User: A binder for phosphopantetheine adenylyltransferase from Eubacteriales faces a mixed surface: an exposed strand edge, nonpolar side chains and charged helices. How can it cover the greasy parts without stranding polar groups away from water?

The target is MKNTAIYPGSFDPFTNGHLDIVRKAAAIFNKVYVIIGTNATKKRSFTAEIMKPAIEKALLDNGLDNCEVCIYDGLVAEFAAEHNAGYMIRGLRNNMDYNYEENIAEINKLINPDLEYVYFRADNVAVSSSMVKELAYYGKDVGKYVPQAVLELFN

The starting 94-residue minibinder is SRRPRIIVDIPKDGLSGEIDIVLLFPGPDGRQETIVISASFESRSFKMNGRDLRSDAVLDELLAPIRDPRDRRVSKATVKMILAAYEERRRARQ

Structure prediction before any mutation:
Amino acid sequence: MKNTAIYPGSFDPFTNGHLDIVRKAAAIFNKVYVIIGTNATKKRSFTAEIMKPAIEKALLDNGLDNCEVCIYDGLVAEFAAEHNAGYMIRGLRNNMDYNYEENIAEINKLINPDLEYVYFRADNVAVSSSMVKELAYYGKDVGKYVPQAVLELFN
Amino acid sequence: SRRPRIIVDIPKDGLSGEIDIVLLFPGPDGRQETIVISASFESRSFKMNGRDLRSDAVLDELLAPIRDPRDRRVSKATVKMILAAYEERRRARQ
């Protein structure tokens, strides 16, 4: 019941670093909601409607059968309550943004006091969405950094 | 004071039965302290250095550095949930 987790992010684009976090979380939780958050203050390079099926294909290609991809523009702490998800998944980079992550966690706990944070460490060479977009802008092949289904969106 | 933060690392295949659980928490002087639980699934349960992590006594000893009793209780419950969920997922895939 509470062995359900949410993994929210912009996923613009979804990267192999994100996939690594989902794979690790899916090995523990009975269900993982991968939530594409649509923040009105940021302009997306890939719409959530385009990214969702690409993520779904990437999860299927990797045998992750306990994940569901959702688009959500509200407070993810409320999504968790509505879907009986007791856990919030965050990925950590080697240089942890401690204050930022703690502030986000405190805000979400005010909204949903039962929501517990579990952090997963991405591989050392996890490439950010921003770096992927920059490499693609300069015509570099980004296939090493994103799942195949996501790579196809760059054409 | 900030609540303990739990970091989990498992192998990519998710079937090896290896897991690291790292707890980050404030010490008595406010500096960040760390507890590392490096566990392997052996026979029927996750163990660390031969100690059975199903044992409350073992977990209480490992988590004793978390001095706030509420933080320690919540952290223990979360560690138990993670280990039990991972065991259940592994069993379902075998």

Expert: Every structure and outcome here is computed, with predictions standing in for measured affinities. At the start, the binder's first strand pairs with the target, Ile6 and Val8 forming backbone hydrogen bonds to target Tyr119. Binder Ile10, in the following loop, and the binder's second helix close around target Ile28.

User: Will the target be bound less tightly after the binder mutations A85G and R89Y?

Expert: No, the prediction is far tighter binding. In the second helix, Ala85 rests on target Ile28, whereas Gly85 only grazes target Ala27 and Ile28. Binder Arg89 contacts both and hydrogen-bonds to the backbone of target Ala26, while Tyr89 simply lies against Ala27. Elsewhere, binder Val74 gains target Glu116 and binder Met81 gains target Asn3, though polar links to target Asn99 and Lys24 disappear. The helix may seat better, but neither mutation can be credited alone. Both enter the running best.

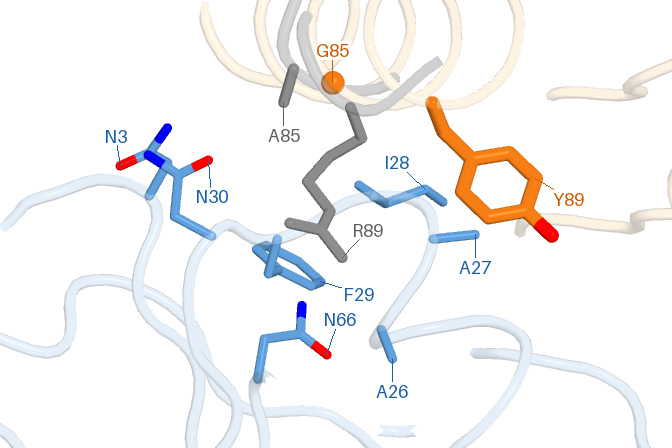
A85G and R89Y near target Ala26, Ala27 and Ile28, with old side chains gray, new ones orange and target residues blue. These views use one predicted model apiece and draw its polar contacts as dashes; the text goes by what most predictions agree on, which may be fewer bonds.

User: After V8W, how well does this binder bind?

Expert: Probably far less well than before. Like valine, binder Trp8 pairs with target Tyr119 and leans on Phe120, and it adds a backbone hydrogen bond to target Arg121. These contacts don't explain the drop, though the bulky indole may fit poorly on the paired strand. Val8 stays.

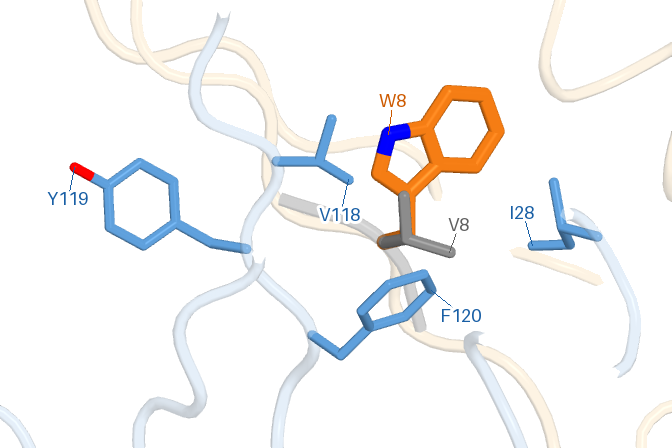
V8W beside target Ile28, Val118, Tyr119 and Phe120.

User: Does the design with I10E and Y86F hold on to the target more tightly?

Expert: Seemingly not; its predicted grip loosens greatly. Binder Ile10 nestles against target Lys24 and Ile28, but Glu10 only brushes Lys24. The ring at binder position 86 loses its hydroxyl and moves from target Ala27 to Ile28. Putting a carboxylate beside a nonpolar patch is a plausible cost, although the pair doesn't isolate it. Neither mutation is kept.

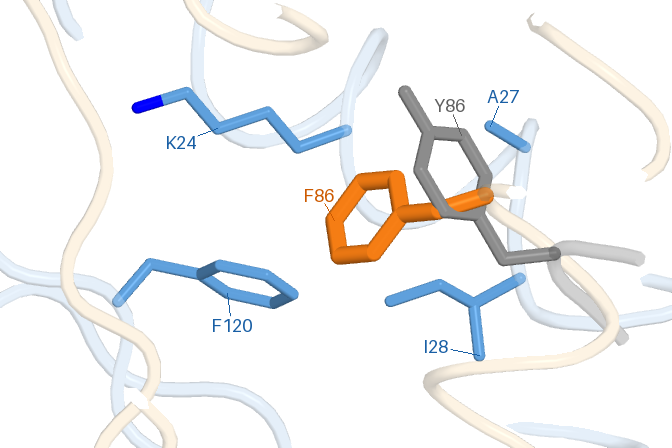
Y86F near target Lys24, Ala27, Ile28 and Phe120.

User: What's M81V likely to do to binding?

Expert: Likely nothing, by the prediction. From the binder's second helix, valine reaches the same target residues as methionine: Asn3, Phe29 and Tyr87. A shorter nonpolar side chain apparently suffices, but brings no advantage, so Met81 remains.

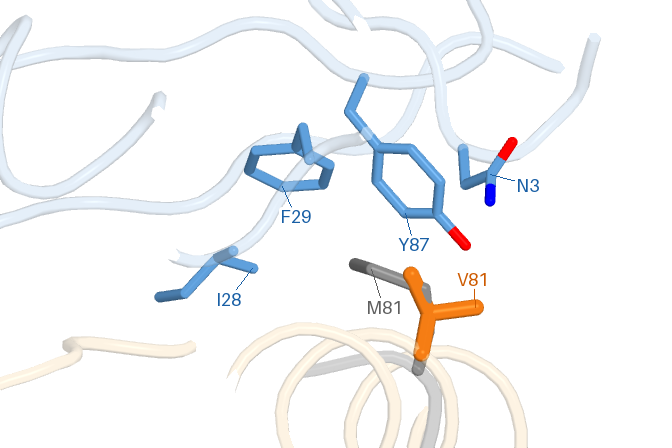
M81V among target Asn3, Ile28, Phe29 and Tyr87.

User: True or false: the design with R2K and G85A would outperform the running best in binding the target.

Expert: False, it is predicted to underperform by a wide margin. In the binder's opening loop, Arg2 has no stable partner, and Lys2 only skims target Glu102. Binder Ala85 again presses on target Ile28, which glycine hardly reaches. The restored methyl group may keep the helix from settling, though the lysine could also matter. Both mutations are dropped.

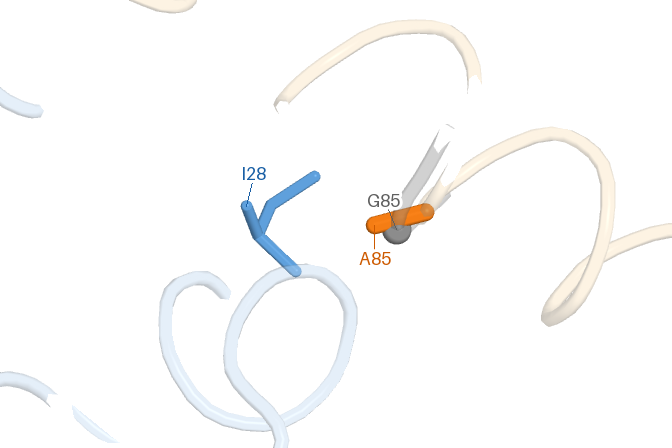
G85A next to target Ile28.

User: Will the target be bound less tightly after I6F and E88Y?

Expert: Yes, much less tightly, as modelled. Binder Phe6 keeps isoleucine's backbone pairing with target Tyr119 and adds contact with target Val118. On the second helix, Glu88 lightly touches target Asn30, while Tyr88 finds no lasting partner. Binder Tyr86 also moves from target Ala27 to Ile28. An aromatic ring might crowd the paired strands, but the cause is unresolved, and neither mutation carries forward.

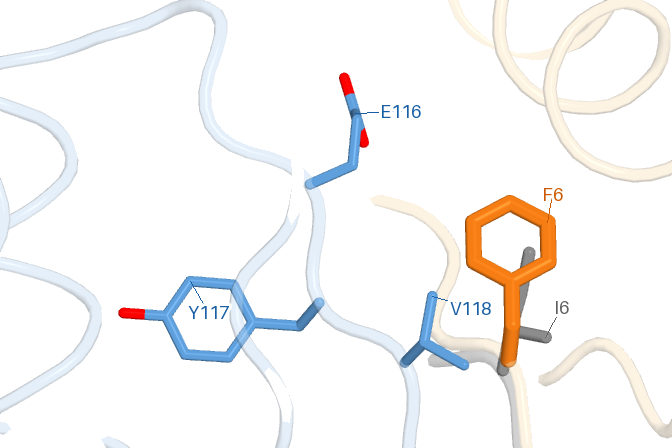
I6F alongside target Glu116, Tyr117 and Val118.

User: How well does the binder bind after I82T?

Expert: Probably much less well. Ile82, on the binder's second helix, sits against target Ile28, whereas threonine makes no persistent contact. The modelled binder shifts, separating its Ile10 from target Ile28, its Lys12 from target Asp123 and its Met81 from target Asn3. This suggests a hydrophobic anchor that a smaller, polar side chain cannot replace. Ile82 stays.

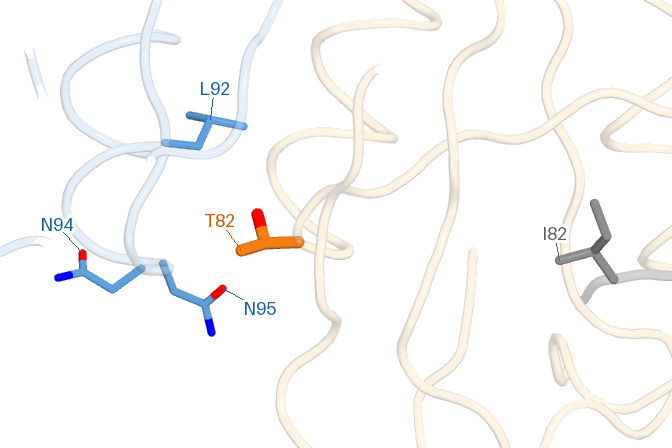
I82T with the old binder laid onto the new pose, showing target Leu92, Asn94 and Asn95.

User: Does the I6V design hold on more tightly?

Expert: Seemingly not; its computed grip stays similar. Either residue pairs with target Tyr119 through the backbone, although binder Ile10 loses target Ile28 here. Valine and isoleucine are both beta-branched and suit strands, which may explain the tolerance. The running best retains Ile6.

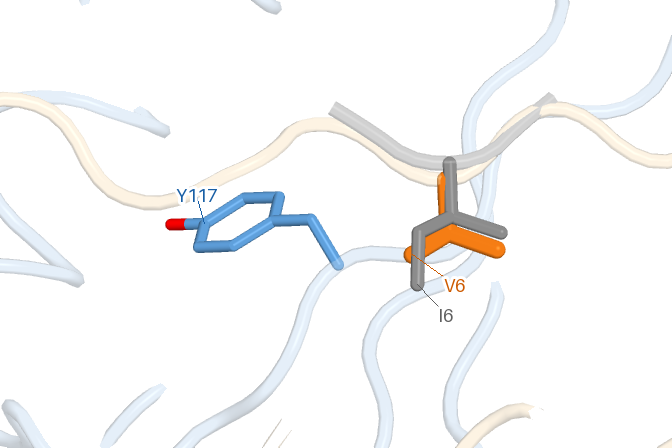
I6V beside target Tyr117.

User: What are R5M and I10L likely to do to binding?

Expert: Likely enhance it, according to the prediction. On the first strand, Arg5 forms a salt bridge with target Glu102 and touches Tyr119. Met5 gives up the bridge and lies against target Tyr98 and Tyr119, and its flexible thioether plausibly suits those aromatic rings. Binder Leu10 keeps isoleucine's contacts with target Lys24 and Ile28. Either mutation could supply the gain, and both join the running best.

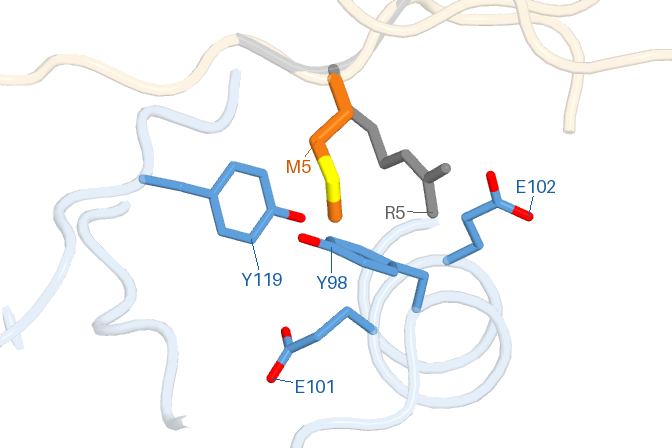
R5M among target Tyr98, Glu101, Glu102 and Tyr119.

User: True or false: adding R3E and L10G would beat the running best.

Expert: False, it is expected to bind less well. In the opening loop, Arg3 bridges to target Glu116 while sitting near the like-charged target Lys109. Glu3 reverses this, attracting Lys109 and facing Glu116, so a repulsion persists. Binder Gly10 loses leucine's contact with target Ile28 and scarcely meets Lys24. That lost nonpolar cover may outweigh new hydrogen bonds elsewhere, but the effects are not separated. Neither mutation is kept.

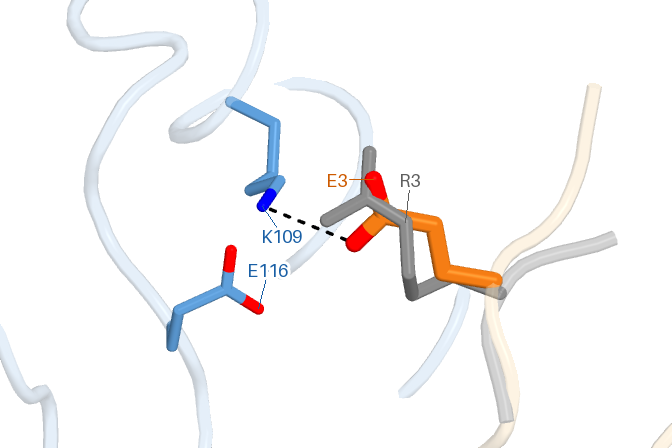
R3E near target Lys109 and Glu116.

User: Will the target be bound less tightly after L15E?

Expert: No, about equally tightly in the prediction. Neither leucine nor glutamate at this binder loop position engages the target consistently, which probably explains why the added charge matters so little. Leu15 remains.

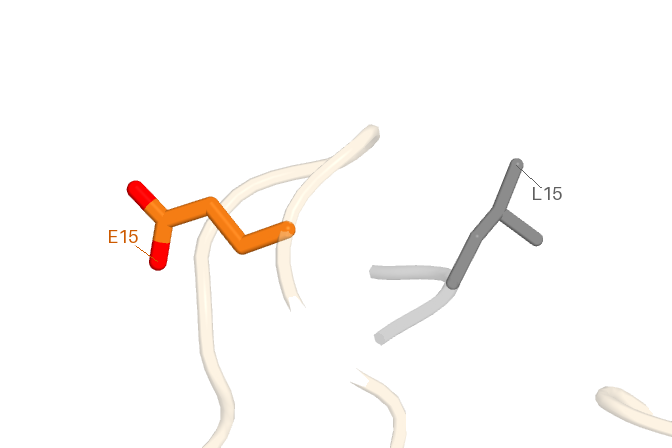
L15E with the old binder laid onto the new pose and no target residue close enough to draw.

User: After G14L, how well does this binder bind?

Expert: Probably better than before. Gly14, in the same loop, has no regular partner, while Leu14 rests on target Arg23, whose methylene groups offer nonpolar surface despite its charged tip. Binder Lys12 also gains backbone hydrogen bonds with target Arg23 and Asp123, although binder Tyr86 loses target Ala27. Leucine may both add packing and steady the loop. It becomes part of the running best.

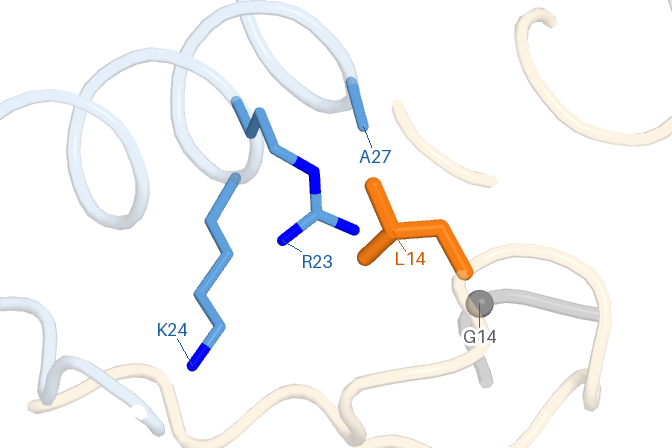
G14L beside target Arg23, Lys24 and Ala27.

User: Does the design with I6V and Y86F grip the target more tightly?

Expert: Seemingly not; its predicted hold is much the same. Binder Val6 preserves the pairing with target Tyr119, and binder Phe86 keeps tyrosine's contact with target Ile28 while adding Ala27. The hydroxyl looks dispensable, which points toward I10E as the trouble in the earlier pair, albeit in a different background. The running best is unchanged.

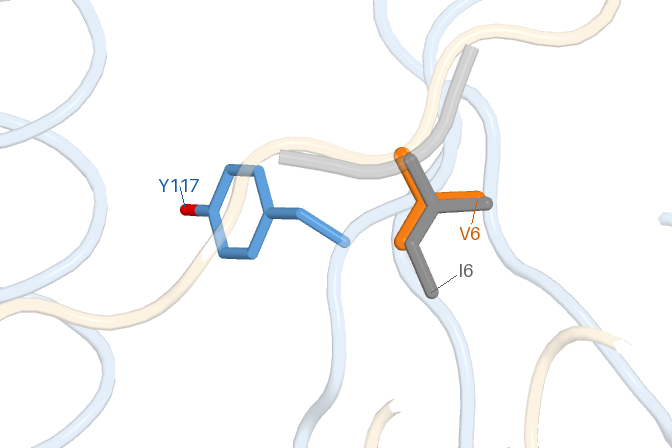
I6V next to target Tyr117.

User: What's F25M likely to do to binding?

Expert: Likely nothing, as computed. Phe25, on the binder's second strand, makes only glancing contact with target Tyr98, and methionine loses even that. The position seems peripheral to the interface, and Phe25 stays.

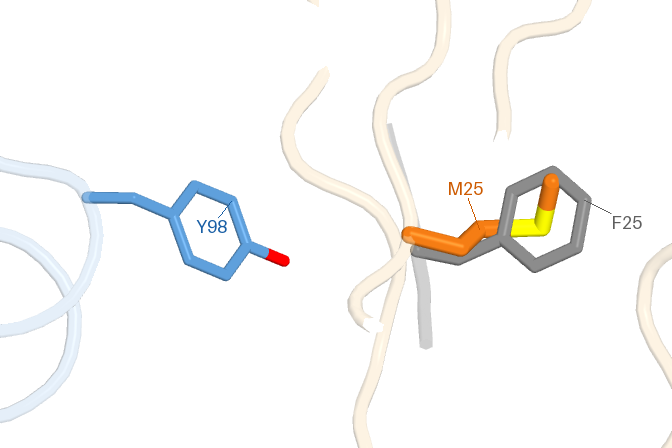
F25M near target Tyr98.

User: True or false: the design with R2P and L24P would outperform the running best.

Expert: False, the two are predicted to tie. Binder Arg2 lies against target Glu102 in the running best, and Pro2 only brushes it. At binder position 24, leucine and proline alike just reach target Tyr98. Proline often disrupts strands, so a tie at the interface is no assurance about folding. Neither mutation is adopted.

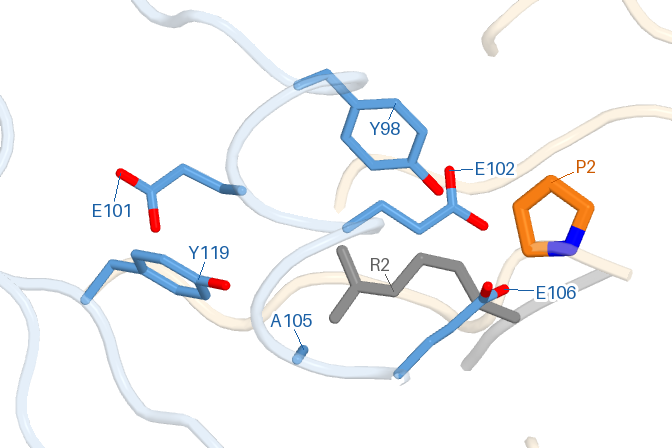
R2P with target Tyr98, Glu101, Glu102 and Glu106.

User: Will the target be bound less tightly after R3H?

Expert: No, expected binding is about equal. Binder His3 only skims target Lys109, losing both arginine's salt bridge to target Glu116 and its repulsion with Lys109, changes that may cancel. Binder Lys12 also trades its backbone hydrogen bond with target Asp123 for a salt bridge. Arg3 stays.

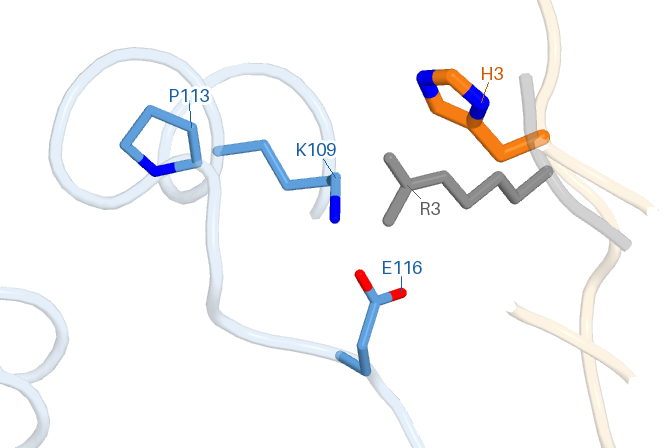
R3H near target Lys109, Pro113 and Glu116.

User: Which design ranks highest overall?

Expert: The one carrying R5M, I10L, G14L, A85G and R89Y. It is predicted to bind far better than the start, and its interface is modelled with confidence.

Its sequence is SRRPMIIVDLPKDLLSGEIDIVLLFPGPDGRQETIVISASFESRSFKMNGRDLRSDAVLDELLAPIRDPRDRRVSKATVKMILAGYEEYRRARQ

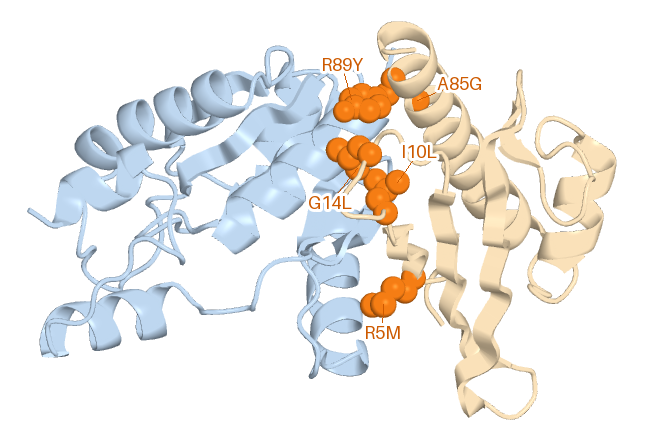
The final complex, with the target pale blue, the binder pale orange and side chains that differ from the start as orange spheres.

User: So what does this target want from a binder?

Expert: The predictions favor a paired strand beside a nonpolar cluster. Binder positions 6 and 8 hydrogen-bond through their backbones to target Tyr119 and suit compact, beta-branched side chains, while binder Met5 and Ile7 cover that tyrosine and its neighbours. Around target Ile28, they favor binder Ile82, leucine or isoleucine at 10 and an aromatic ring at 86. Binder Leu14 extends the interface to target Arg23, and methionine or valine at binder position 81 covers target Phe29 and Tyr87. Binder Gly85 with Tyr89, like Met5 with Leu10, is favored as a pair.

The predictions disfavor tryptophan at binder position 8 and threonine at 82. With less certainty, because other mutations accompany them, they also argue against glutamate or glycine at 10, phenylalanine at 6 and alanine at 85. Binder positions 2, 3, 15, 24 and 25 each tolerate some change, with no predicted gain.